Nanobody design against a flavodoxin-like protein

The target is a flavodoxin-like domain-containing protein from Thermoprotei.

Target sequence: MGRVRKIVLVTEQGHPLHNHFNKIANRLSKELNVELELKYGDYVFVTQYGDTDDLGLTWLPQMFAELEDGSVVKVLTQPNLTDMGYLDEEKDYKAALEALKPYIQ

Starting nanobody, numbered sequentially along the chain: QVKLEESGGGLVQAGGSLRLSCAASGSVLLINNIGWFRQAPGKEREFVADIITRNDLPYYADSVKGRFTIYRDNYKNTVYLQMNSLKPEDTAVYYCNAHLYSRSGQYWGQGTQVTVSS

Predicted starting complex, target first:
């Protein structure tokens, strides 16, 4: 069990959700004073550490944290939309921080 | 392989409405998300709306919130974009776009022209 060493965003340029996830990842990196690593098209990484559906299929973007002990934890794997179906940067930032809480104290 | 075919574009006066359609064929079960981008002359292609197929979650660009609605017909593998309260700045070629599960890359339709006159 370790502290957050860096934020890892696995994404794809041009993906409709890329900018949303990238804003949140940059905000986390800055607030926590840790590195941000972008991995493009790395479906091996996401298949290993990320969320999948019931058939084992995965998607991008997904966001993770690498801990000081080398383990990887999920941070944000899909958007949490508003009741009206809109992206909400603040809601997803708070969800990502909540996922990271055990590893920043 | 996935093939995307748009239809429903045309000329409409400001304040009017249009509905665009995107028919998907081929390996449609592998589509993770499908939606719309648009490109006005001399500008970069920009995101409009998308659906995450695994949970039917639509989401939108800020510029079209409250005016556009994206939805799909599960039986026809068709995605619709209902465009209401159209403005001249919505004038563009609208492209259907899809990304697949578990692999890089994306598919584009040929585009359909939407022209909103003042």
């Amino acid at each position: 069990m370790g502290r957050v060493r860096k934020i890892v965003l696995v994404t794809e340029q041009g993906h409709p959700l890329h900018n949303h996830f990238n804003k949140i990842a940059n905000r986390l990196s800055k607030e926590l004073n840790v590195e941000l690593e972008l991995k493009y098209g790395d479906y091996v990484f996401v298949t290993q550490y990320g969320d999948t559906d019931d058939l084992g299929l995965t998607w991008l973007p997904q966001m993770f944290a690498e801990l000081e002990d080398g383990s990887v934890v999920k941070v944000l794997t899909q958007p949490n939309l508003t009741d009206m179906g809109y992206l909400d940067e603040e809601k997803d930032y708070k969800a990502a921080l909540e996922a990271l809480k055990p590893y920043i104290q | 392989q996935v093939k995307l075919e748009e239809s429903g574009g045309g000329l409409v006066q400001a304040g009017g409405s249009l509905r665009l359609s995107c028919a998907a064929s081929g390996s449609v079960l592998l589509i993770n998300n499908i939606g719309w981008f648009r490109q006005a002359p001399g500008k970069e292609r920009e995101f409009v709306a998308d659906i995450i197929t695994r949970n039917d979650l639509p989401y939108y660009a800020d510029s079209v919130k409250g005016r556009f609605t994206i939805y799909r017909d599960n039986y026809k593998n068709t995605v619709y974009l209902q465009m209401n309260s159209l403005k001249p700045e919505d004038t563009a070629v609208y492209y259907c776009n899809a990304h697949l599960y578990s692999r890089s890359g994306q598919y584009w339709g040929q585009g359909t022209q939407v022209t909103v006159s003042s």

Every structure and binding effect described here is a computed prediction, and nothing has been measured.

1. We begin with R54S/R103V/S104E, and predicted binding is greatly reduced. The comparison is always with the template, our best design so far, here the starting nanobody. In it, Arg54 of CDR2 rests against target Trp59 and hydrogen-bonds to target Gln78. In CDR3, the backbone of Arg103 bonds to target Tyr43, while Ser104 grazes target Glu12, Gly41 and Tyr43. The variant has no reliable bound pose. Serine may be too short to replace Arg54, and glutamate may be repelled by Glu12, but we cannot separate the three effects.

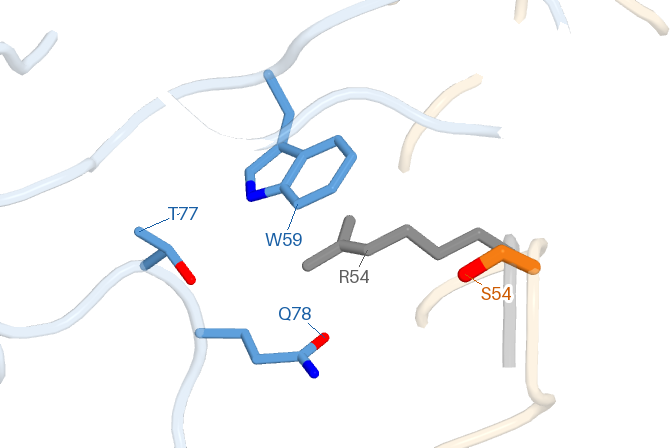
R54S, laid onto the template's pose, with the old side chain in gray, the new one in orange, and target Trp59, Thr77 and Gln78 in blue. Dashes in these pictures mark polar contacts in a single prediction; the discussion ignores those that don't recur across predictions.

2. R103I, in CDR3, is predicted to strengthen binding, and this design becomes the template. The backbone hydrogen bond from Arg103 to target Tyr43 disappears, and isoleucine only brushes that ring. These contacts don't explain the gain, though they suggest that the arginine's charge is dispensable.

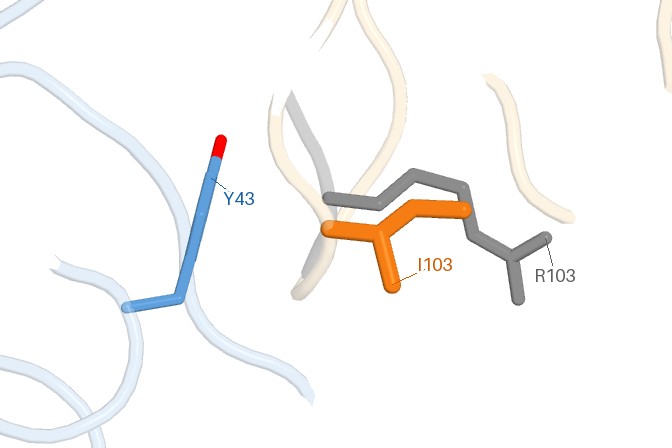
R103I beside target Tyr43.

3. With I52V/N97T, predicted binding is reduced. Ile52 in CDR2 lies against target Pro79, and Asn97 in CDR3 has a faint contact with target Pro16. Neither replacement keeps a steady hold on the target. Valine is one carbon shorter than isoleucine, so lost nonpolar contact with the proline is a plausible cause, although N97T may contribute.

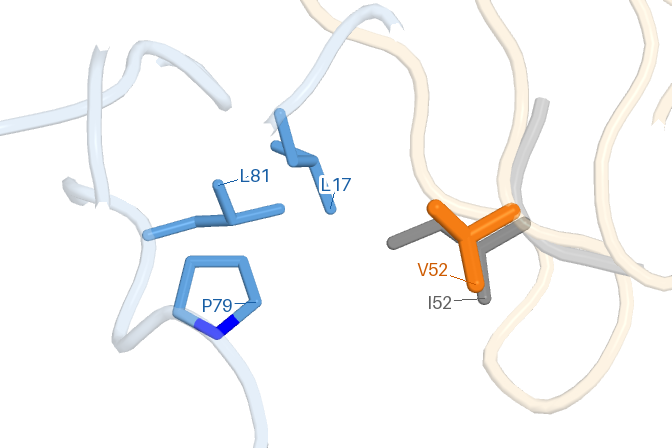
I52V with target Leu17, Pro79 and Leu81.

4. Next comes N33D/I52M/Y101P, which is far inferior by the score. In the template, Asn33 of CDR1 hydrogen-bonds to target His15, Ile52 meets target Pro79, and Tyr101 of CDR3 leans on target Leu57 and Trp59. The variant finds no convincing pose. Aspartate cannot donate a hydrogen bond as asparagine can, methionine is more flexible than isoleucine, and proline constrains the backbone. Any of these could be responsible.

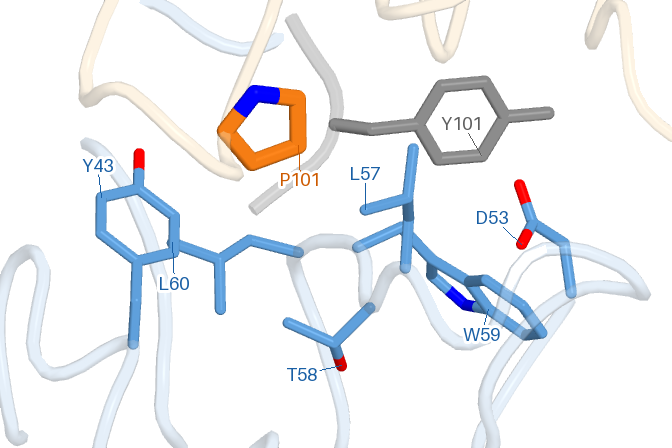
Y101P among target Tyr43, Asp53, Leu57, Thr58, Trp59 and Leu60.

5. The single CDR3 substitution S102G is predicted to weaken binding sharply. Ser102 holds the backbone of target Thr58 with two hydrogen bonds, one from its own backbone and one from its hydroxyl. Glycine keeps neither, and only skims target Tyr43 and Thr58. In this version of the loop, removing the hydroxyl and adding flexibility probably lets the backbone slip out of place.

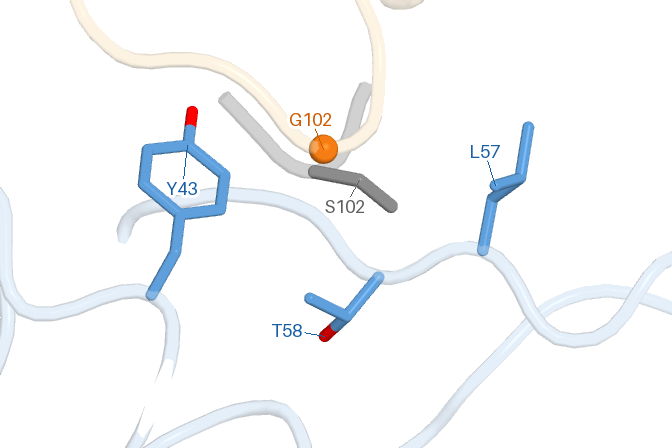
S102G near target Tyr43, Leu57 and Thr58.

6. We return to CDR2 with R54F, and predicted binding falls a long way. No trustworthy pose remains, and this time a single substitution is responsible. Phenylalanine could in principle lie against target Trp59, but it cannot hydrogen-bond to target Gln78. The site seems to need arginine's combination of reach, a flat charged group and hydrogen-bond donors.

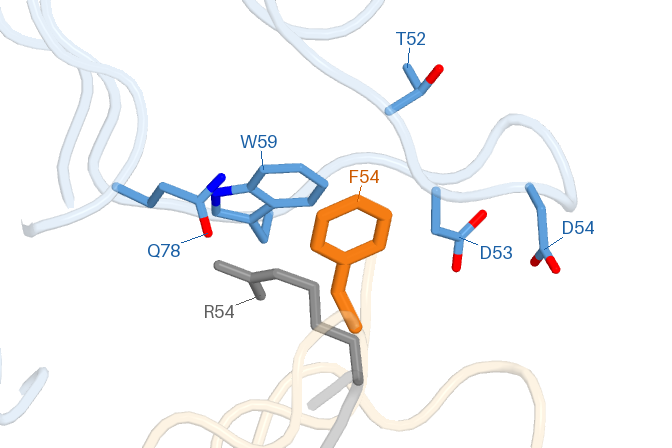
R54F with target Thr52, Asp53, Asp54, Trp59 and Gln78.

7. R54K/H99M/S104R is inferior to the template by the score. Lys54 touches target Asp53 in place of Trp59 and Gln78. In CDR3, Met99 keeps histidine's contact with target His15 and adds target Glu12. Arg104, where serine made only glancing contacts, forms a salt bridge with Glu12 and lies against target Gly41 and Tyr43. Elsewhere, binder Ile52 leaves target Pro79, and binder Gly105 loses its backbone bond to Glu12. The losses appear to outweigh the new salt bridge, and they suggest that positive charge alone is not enough at position 54.

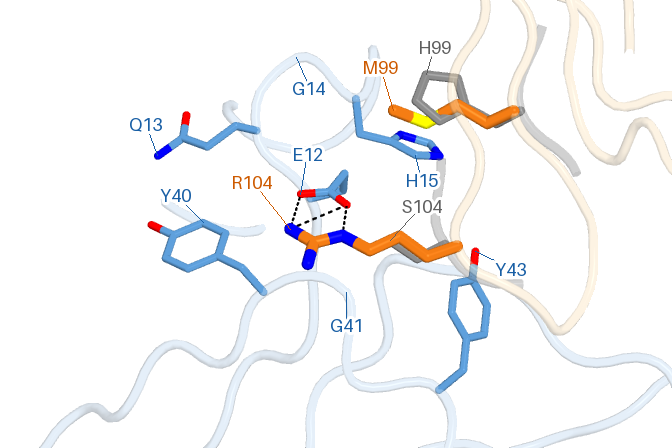
H99M and S104R with target Glu12, Gln13, Gly14, His15, Tyr40, Gly41 and Tyr43.

8. Under S102M, predicted binding is reduced. Methionine keeps the backbone-to-backbone bond with target Thr58 and adds packing against target Leu57 and Thr58, but it lacks serine's hydroxyl bond. The extra nonpolar contact apparently does not make up for that in this loop.

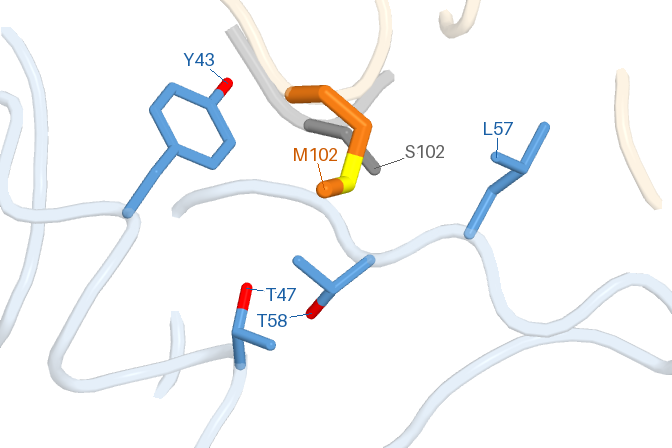
S102M with target Tyr43, Thr47, Leu57 and Thr58.

9. The combination I52P/L57E/S104Y is predicted to weaken binding greatly. The template uses Ile52 and Leu57 of CDR2 to cover target Pro79 and Leu81, with Ser104 at the edge of the interface. The variant has no dependable pose. Proline may distort CDR2, glutamate puts a charge against a nonpolar surface, and tyrosine adds bulk near target Tyr43, so we have several suspects.

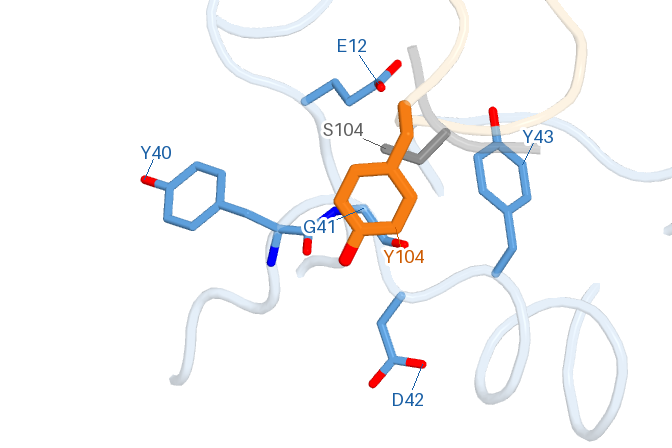
S104Y, laid onto the template's pose, near target Glu12, Tyr40, Gly41, Asp42 and Tyr43.

10. With L57F alone, predicted binding is improved, and we have a new template. The binder's leucine touched target Leu81, and phenylalanine keeps that contact while reaching target Gly85 as well. A broad, flat ring probably covers this nonpolar patch more fully.

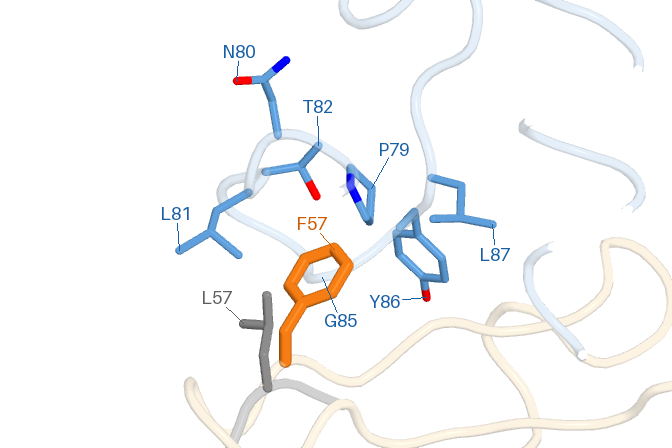
L57F with target Pro79, Asn80, Leu81, Thr82, Gly85, Tyr86 and Leu87.

11. Pairing S102G/S104R gives a design that is much inferior by the score. The template's Ser102 is doubly bonded to target Thr58, and its Ser104 now sits against target Tyr43. The variant yields no credible pose. This resembles the result for S102G alone, and Arg104 does not rescue it.

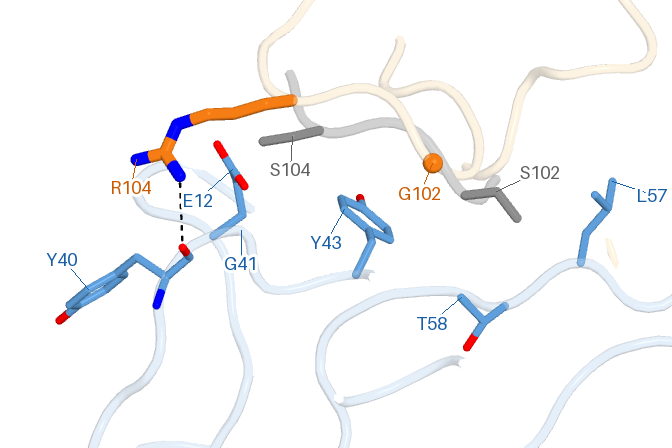
S102G and S104R with target Glu12, Tyr40, Gly41, Tyr43, Leu57 and Thr58.

12. P58K/Y101N/S102G is predicted to strengthen binding, and all three substitutions enter the template. In CDR2, Lys58 only grazes target Gly85 and Tyr86, as proline did. Asn101 gives up tyrosine's contact with target Trp59, keeps target Leu57, and gains a hydrogen bond to target Asp53. Gly102 now retains the backbone bond to target Thr58, and binder Ile103 gains one to target Tyr43. So the glycine present in two much poorer designs is accommodated here. Perhaps Asn101 supplies a polar anchor that replaces the serine hydroxyl, although no design isolates its effect.

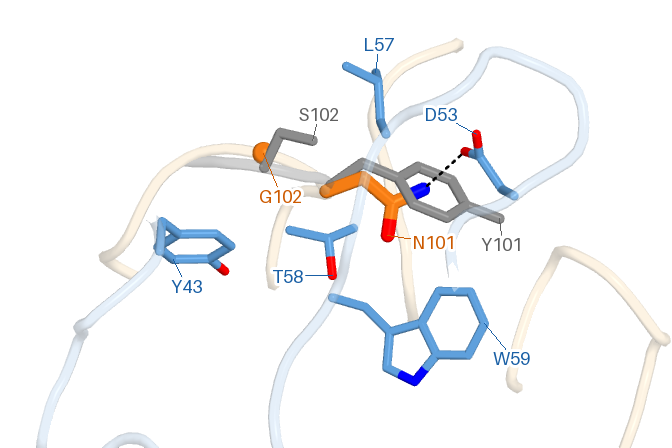
Y101N and S102G with target Tyr43, Asp53, Leu57, Thr58 and Trp59.

13. N32G/S104R is superior by the score and is carried forward as the template. Asn32 in CDR1 touched target Trp59, whereas glycine makes no steady contact, and binder Asn101 now meets that tryptophan. Arg104 goes beyond serine's contact with target Tyr43, adding target Gly41 and a salt bridge to target Glu12. Binder Ile103 and Gly105 lose their backbone bonds to Tyr43 and Glu12, respectively. The salt bridge is an attractive explanation, but N32G may share the credit, and Arg104 has also appeared in two inferior designs.

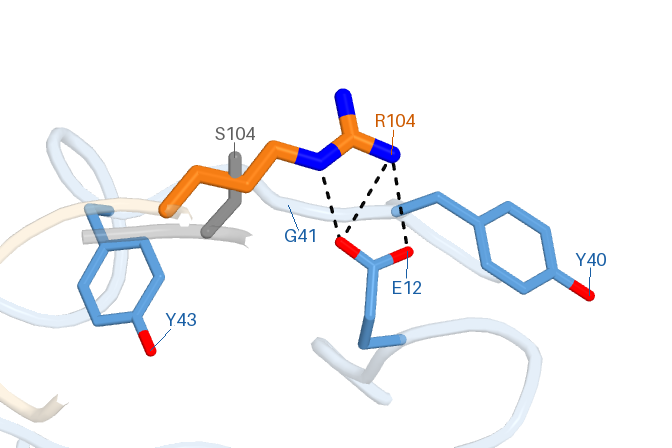
S104R with target Glu12, Tyr40, Gly41 and Tyr43.

14. For G102Y/R104H, predicted binding is markedly reduced. Tyr102 preserves the backbone bond to target Thr58 and adds contact with target Leu57, and binder Ile103 regains its bond to target Tyr43. His104, however, offers Glu12 only a hydrogen bond in place of a salt bridge, and loses the packing on target Gly41 and Tyr43. The shorter, mostly neutral histidine may be the problem, as may bulk at 102, where methionine was also unfavorable.

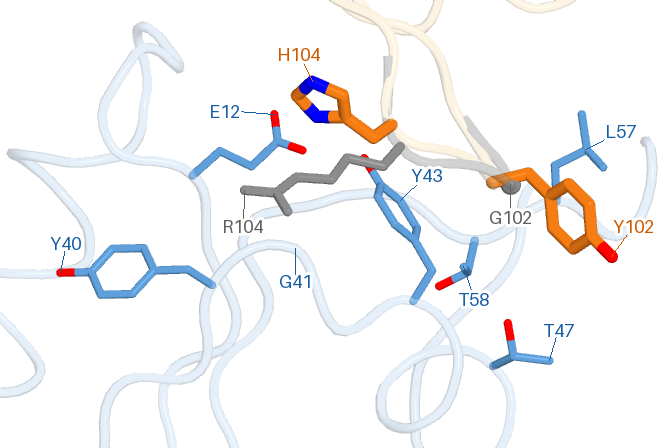
G102Y and R104H with target Glu12, Tyr40, Gly41, Tyr43, Thr47, Leu57 and Thr58.

15. R54L/Y59H/R104I is predicted to weaken binding severely. No reliable pose emerges. Aliphatic side chains cannot reproduce the bond from Arg54 to target Gln78 or the salt bridge from Arg104 to target Glu12. In CDR2, the smaller, more polar histidine replaces a tyrosine that spans target Pro16, Leu17 and Leu87. Three contact sites change at once, so we cannot apportion the loss.

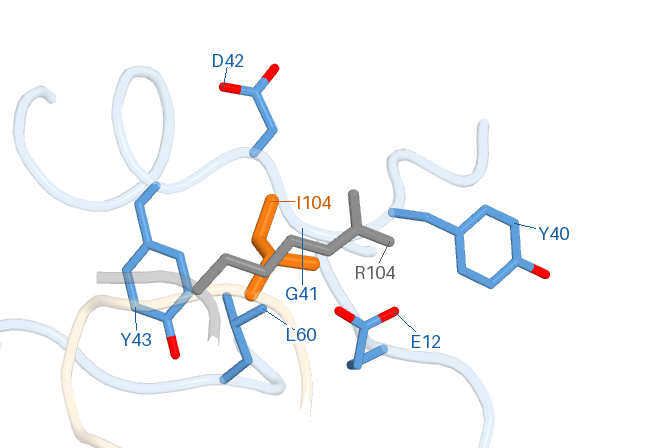
R104I, laid onto the template's pose, with target Glu12, Tyr40, Gly41, Asp42, Tyr43 and Leu60.

16. With L30F in CDR1, predicted binding is essentially unchanged, and we keep the template. Phenylalanine settles against target Leu57, which leucine hardly reached, but binder Asn101 loses its contact with the same residue. One contact seems simply to replace another.

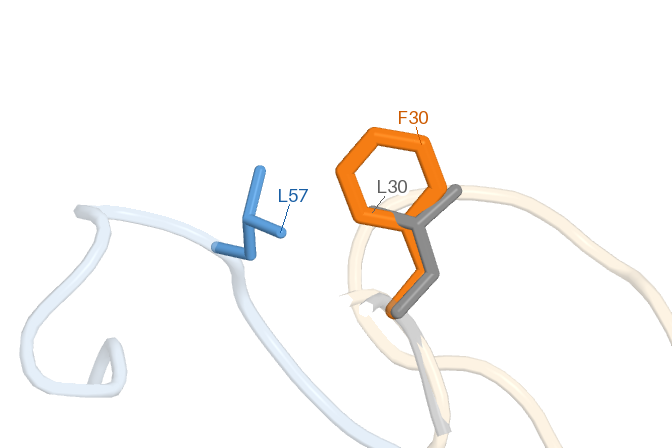
L30F beside target Leu57.

The best design overall is therefore design 13, carrying N32G/L57F/P58K/Y101N/S102G/R103I/S104R. Its predicted binding is greatly improved over the start, and its interface is modelled with confidence.

Final sequence: QVKLEESGGGLVQAGGSLRLSCAASGSVLLIGNIGWFRQAPGKEREFVADIITRNDFKYYADSVKGRFTIYRDNYKNTVYLQMNSLKPEDTAVYYCNAHLNGIRGQYWGQGTQVTVSS

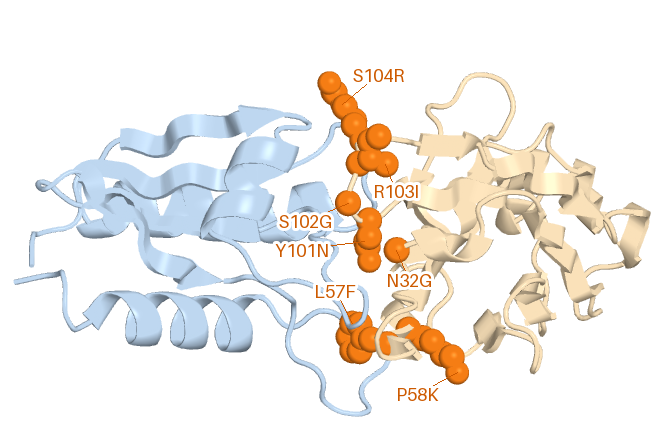
The final complex, with the target in pale blue, the binder in pale orange, and side chains that differ from the start as orange spheres.

So what does this target want from a binder? The predictions favor nonpolar cover for its prolines and leucines. Binder Phe37, Phe47 and Tyr59 surround target Pro16 together with Asp50, Ile52 meets target Pro79, and an aromatic ring at 57 covers Pro79 and target Leu81. Binder Asn33 and His99 engage target His15, while framework Tyr60 and Lys65 reach target Gly85 and Tyr86. Many of these positions are never varied alone, so their roles rest mainly on the modelled contacts.

The predictions also favor well-placed polar anchors: arginine at 54 for target Trp59 and Gln78, and a CDR3 backbone that bonds to target Tyr43 and Thr58, through binder Leu100 and Gly102 in the final design. In that loop they favor isoleucine over arginine at 103 and, in combination with the other substitutions, asparagine at 101 for target Asp53 and arginine at 104 for target Glu12. They argue against replacing Arg54 and, less firmly, Ile52, against bulk at 102, and against glycine at 102 while Pro58 and Tyr101 remain in the binder.